The target was a winged helix-turn-helix domain-containing protein, with the sequence: MAHFKRLNEKPMVKLILEHLKNGKSITSIEANALWRCRSLSRRICDIEKLGYKVARDNREDVTGQTYTRYSLVADPS

The starting design was a 73-residue minibinder: MDYEKLINEVESLSDEEFERRSLKYIRILAREYRRSGKGDNIGAILLDSKENLSIEYFKIIIINIFIDLLASQ

Predicted complex (target, then binder):
Amino acid sequence: MAHFKRLNEKPMVKLILEHLKNGKSITSIEANALWRCRSLSRRICDIEKLGYKVARDNREDVTGQTYTRYSLVADPS
Amino acid sequence: MDYEKLINEVESLSDEEFERRSLKYIRILAREYRRSGKGDNIGAILLDSKENLSIEYFKIIIINIFIDLLASQ
């Protein structure tokens, strides 16, 4: 019947980095839904250790609950 | 709620038809998460997702969240 759909099976850090390099942003719910990423914040740290700069857009709703949208800081070099 | 029927419905839609109906699915998911205690802000996140991702990626996200809800029954 219905099964989990996975966009592709490349290593997690590579999948997320390719997504960000293509100018797209990502949140934890999206990464889990797209790639079954269990800890986006850890993967973002891995990406930063590779030398990339990651922007964090922290959002808070009216109930005080928060989430973060990650994007890659553009690098003209 | 019949998540299998919703999954089949979304899978049957073209990307254009899905985009036109996407607020329906966001509202369904927001209500279901609130009712089941999974979180109050899924609706805000998914509205943001719709504006920040391609319709292809957003459709897959919606389908997979319904699949997760089905699996948790």

The site on the target combined a helical patch (I29, E30, A33 and L34) with a strand surface bearing D61, Q65, Y67 and R69. Binder helix 4 lay against the patch, while helix 3 reached across to the strands. All structures were computed, and every effect on binding was predicted from them, not measured. Each step altered the parent sequence, the best design up to that point.

The first step was E11Q/I61F. Binder E11, in helix 1, had no steady partner, whereas I61, in helix 4, rested on target E30, A33 and L34. In the model, the pair appeared to leave the binder worse at binding, and it was dropped. Q11 reached target F4, and F61 exchanged target L34 for I29. The ring may have fitted the patch less well, though neither swap was tested separately.

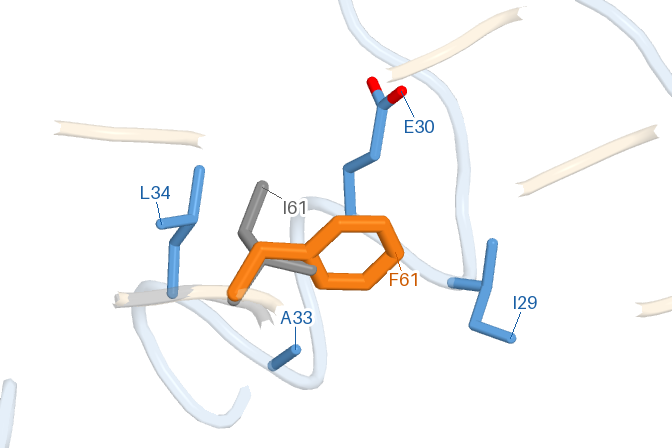
I61F beside target I29, E30, A33 and L34, with the old side chain gray, the new one orange and target residues blue. In every panel, a dashed line is a polar contact in that particular model; the text goes by what most predictions agree on, which may be fewer bonds.

Y57P replaced a helix 4 tyrosine that lay against target L7, H19 and L34. Introduced into the parent sequence, it produced a predicted loss in binding and was discarded. The binder could not be placed reliably. Proline lacks an amide hydrogen and restricts the backbone, so it may have distorted the helix.

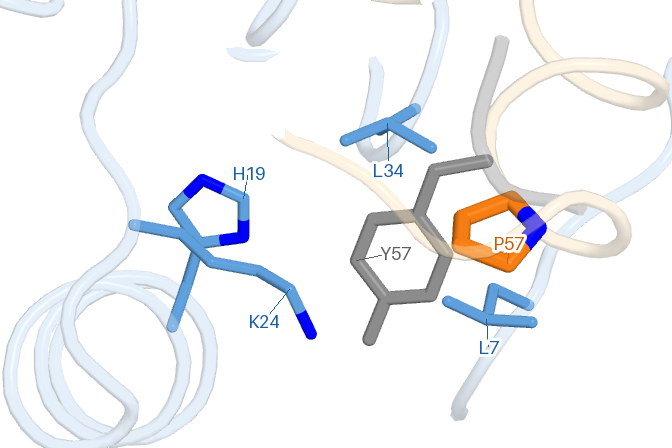
Y57P with target L7, H19, K24 and L34.

S49N/I65W changed a helix 3 serine hydrogen-bonded to target E30 and a helix 4 isoleucine that grazed target I29 and A33. The computed effect was strongly unfavorable, and the parent sequence stood. No dependable complex emerged, and either larger side chain could have crowded the interface.

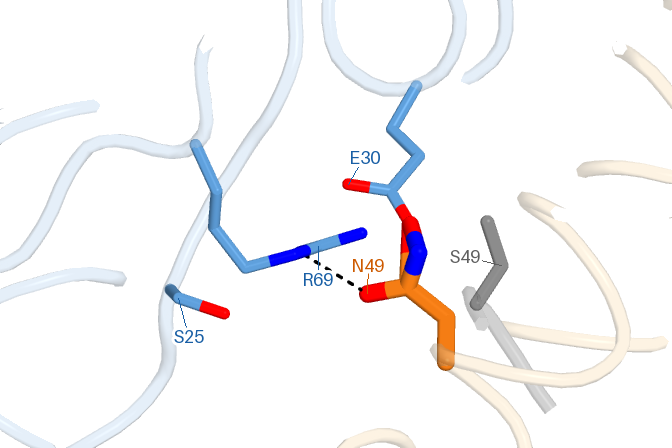
S49N with target S25, E30 and R69.

I65H/I67E altered the same isoleucine and another in helix 4, which brushed target A2, H3 and F4. Following these swaps, the binder was predicted to bind more weakly, and neither was kept. Its placement was uncertain, though losing two hydrophobic side chains may have loosened the packing of helix 4.

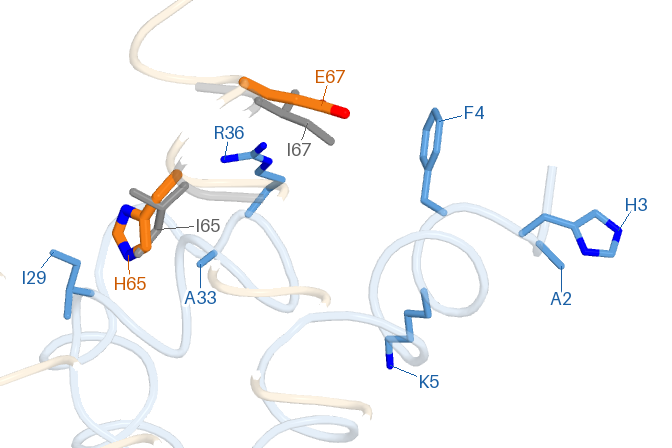
I65H/I67E with target A2, H3, F4, I29 and A33 among the residues drawn.

G39M/K59R changed a loop glycine and a helix 4 lysine, neither in steady contact with the target. The prediction suggested that this variant might well bind more tightly, and it became the parent sequence. M39 settled on target I29, while binder R59 found no lasting partner. Elsewhere, binder A44 and I60 gained packing against target D61 and L34, respectively. Covering the hydrophobic I29 was a plausible benefit, but the two swaps were not separated.

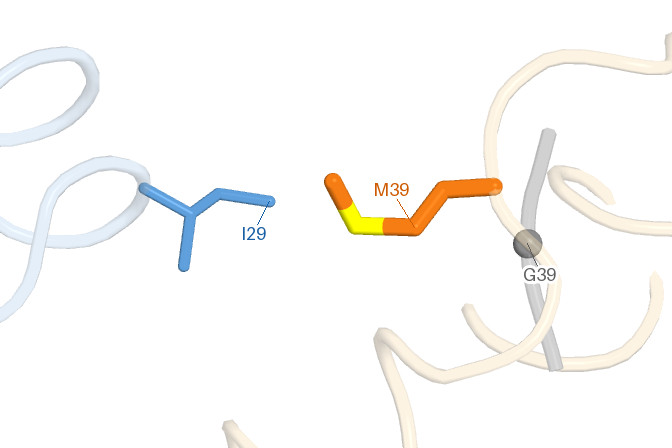
G39M with target I29.

Y57E returned to the tyrosine that lay on target L7, H19 and L34. In the model, it appeared to leave a poorer binder, so tyrosine stayed. E57 kept contact with L34, hydrogen-bonded to H19 and formed a salt bridge with target K24. In this background, the polar contacts apparently did not repay the loss of the ring.

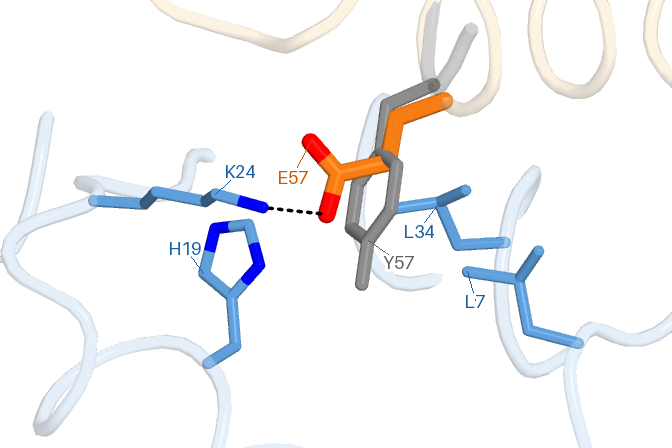
Y57E with target L7, H19, K24 and L34.

E11K reversed the charge of a helix 1 residue with no steady target contact. It produced a predicted gain in binding and was carried forward. K11 had no regular partner either, and binder A44 lost its packing on target D61, so the contacts did not explain the gain.

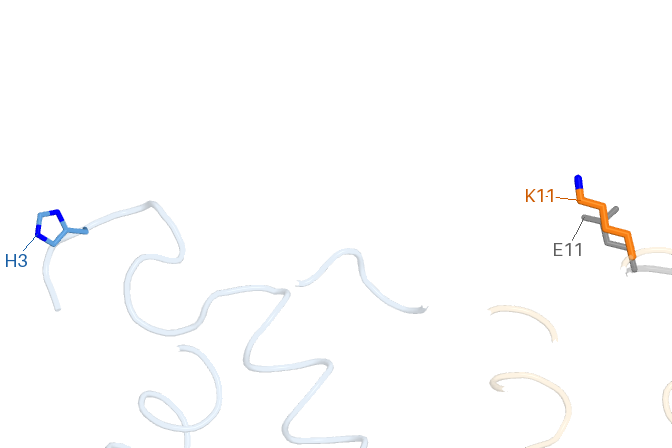
E11K with target H3.

A30G removed a methyl group from helix 2, away from the interface. Its computed effect was about null, and alanine was retained. Glycine likewise made no steady contact, consistent with a position that contributed little to recognition.

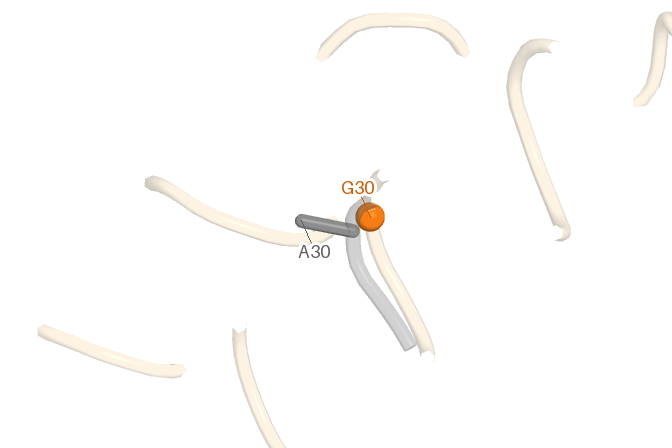
A30G, with no target residue near enough to be drawn.

I65M changed only the isoleucine that skimmed target I29 and A33. After this swap, the binder was expected to bind more weakly, and the parent sequence was unchanged. M65 packed against I29, and binder N64 gained contact with target R36. The added contacts did not account for the loss; the branched, less flexible isoleucine may have supported the binder's own packing better.

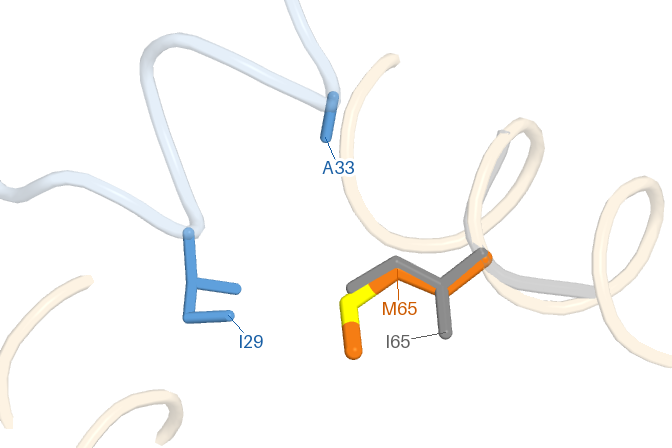
I65M with target I29 and A33, the old binder laid onto the new pose.

M39R replaced the loop methionine resting on target I29. Taken alone, this variant was predicted to bind far less tightly, and it was rejected. R39 hydrogen-bonded to target Q65 through its backbone, but binder D40 lost its hydrogen bond to Q65 and moved against I29, and binder N41 lost its packing on Q65. A charged side chain probably suited I29 poorly and rearranged the loop.

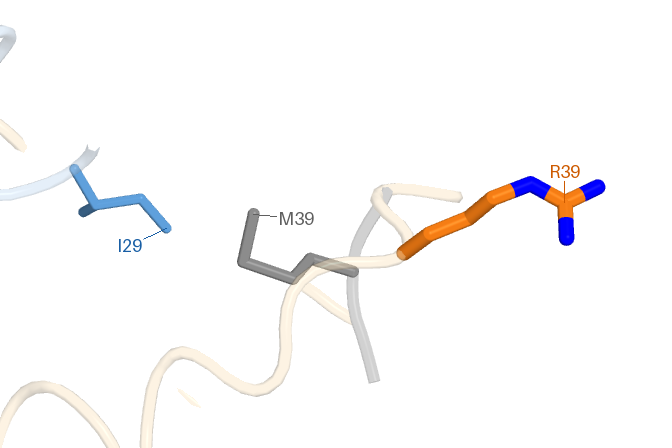
M39R with target I29.

D48M/D68K removed two acids. Binder D48, in helix 3, had formed salt bridges with target R59 and R69 and a hydrogen bond with target Y67, while D68, in helix 4, had paired with target R36. The modelled binder appeared much worse at binding and was set aside. No reliable arrangement was found. Lysine could have repelled R36, and methionine offered the arginines no good polar partner, but the blame could not be divided.

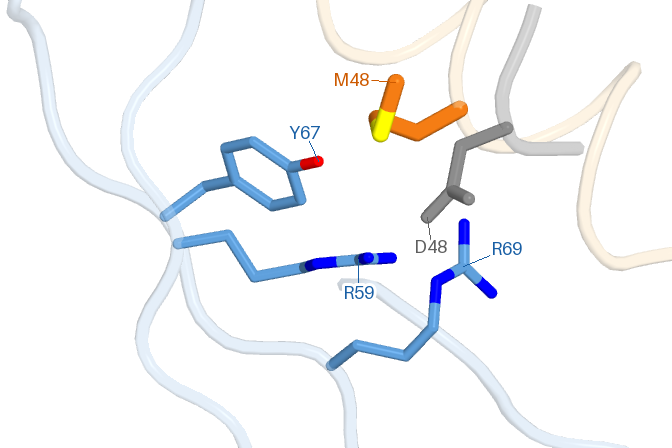
D48M with target R59, Y67 and R69.

A44T/D48P changed that same helix 3 aspartate and an alanine one turn earlier, which lightly touched target D61 and Y67. Together they produced a large predicted loss and were not adopted. The complex was again poorly defined. Proline within helix 3 was a likely cause, although threonine may have contributed.

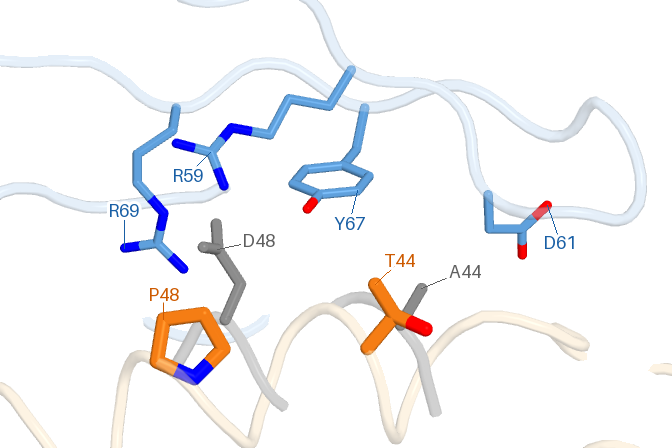
A44T/D48P with target R59, D61, Y67 and R69.

D48S placed a small neutral residue where aspartate had engaged target R59, Y67 and R69. The computed effect was favorable, and serine entered the parent sequence. S48 lay against Y67 and hydrogen-bonded to R69. The salt bridges were thus dispensable in the model, perhaps because a hydroxyl kept a polar link while costing less to strip of water.

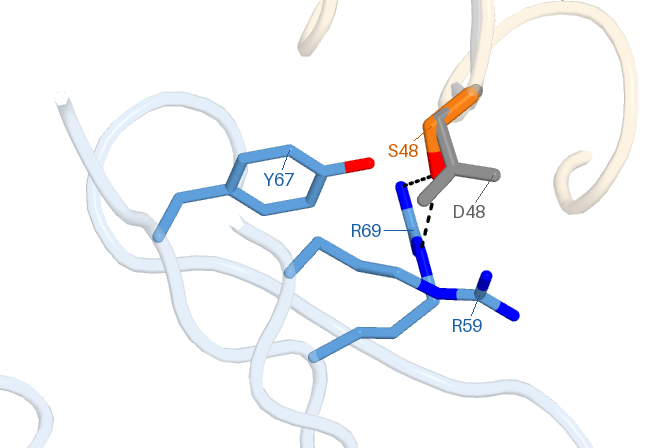
D48S with target R59, Y67 and R69.

D40R/I65G altered a loop aspartate hydrogen-bonded to target Q65 and the isoleucine at the edge of target I29 and A33. Following the pair, predicted binding was far weaker, and both were dropped. The binder shifted on the target, with R40 lying on I29 and G65 making no steady contact. Either the lost bond to Q65 or a helix weakened by glycine could have been responsible.

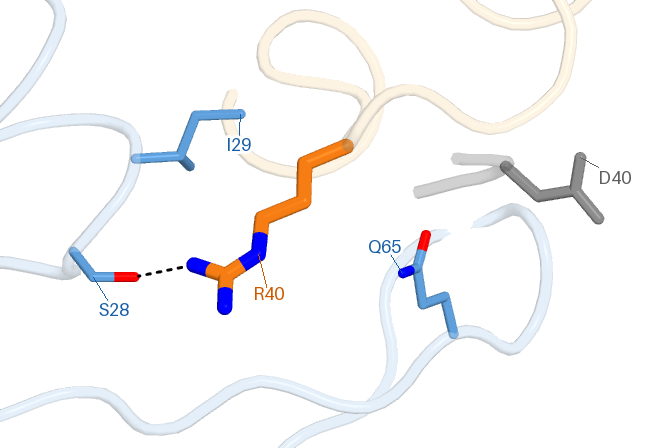
D40R with target S28, I29 and Q65, the old binder laid onto the new pose.

L53Y/N64R changed a loop leucine resting on target E30 and a helix 4 asparagine hydrogen-bonded to the backbone of target A33. This variant was expected to bind far less tightly and was not kept. Y53 made hydrogen bonds to target H19, E30 and the S25 backbone. R64 preserved the A33 bond but approached target R36, while binder M39 and I60 lost their hold on target I29 and L34. Charge repulsion and lost hydrophobic packing may have outweighed the new bonds.

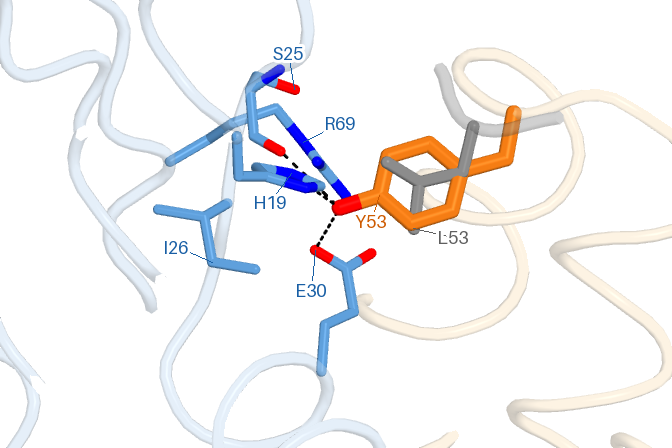
L53Y with target H19, S25, I26, E30 and R69.

I42L/Y57E changed a helix 3 isoleucine, by then without steady target contact, and the tyrosine lying on target H19 and L34. In the model, the pair appeared to leave the binder better at binding, and both swaps were kept. L42 just reached target I29, and E57 packed against target K24 and L34, forming a salt bridge with the lysine. Y57E alone had been unfavorable, so its value seemed to depend on context, whether supplied by L42 or by the intervening E11K and D48S.

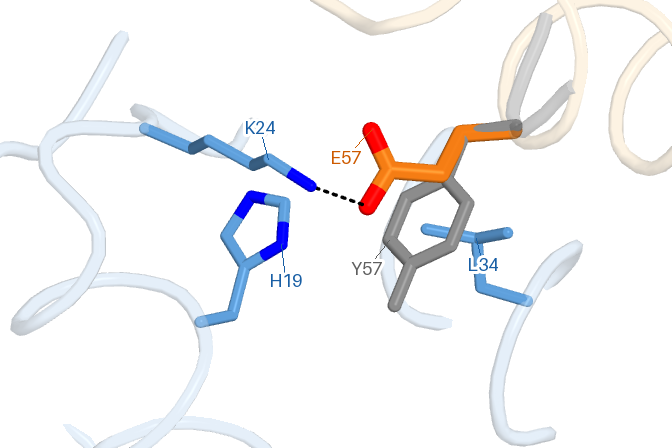
Y57E with target H19, K24 and L34.

The best design overall carried E11K/G39M/I42L/D48S/Y57E/K59R, had a confidently modelled interface and was predicted to bind far better than the start: MDYEKLINEVKSLSDEEFERRSLKYIRILAREYRRSGKMDNLGAILLSSKENLSIEEFRIIIINIFIDLLASQ

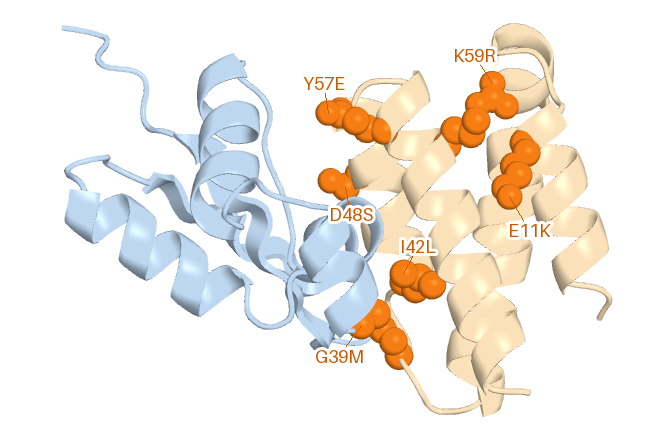
The final complex, with the target pale blue, the binder pale orange and side chains that differ from the start as orange spheres.

The predictions favored a binder that covered the target's helical patch with aliphatic side chains: M39 and I45 on target I29, I60 and I61 on target L34, and L53 against target E30. Polar contacts surrounded this core. Binder D40 and N41 held target Q65, the small hydroxyls of S48 and S49 bonded to target R69 and E30, and N64 met the backbone of target A33. Acids faced the basic rim, with D68 at target R36 and E57 at target K24, although the latter was favored only in the final combination.

The predictions also favored keeping isoleucine at binder position 65. They disfavored proline in the contacting helices and arginine at position 39. On the less certain evidence of paired swaps, they also disfavored positive charge at position 40 or near target R36, and larger aromatic residues at binder positions 53, 61 and 65.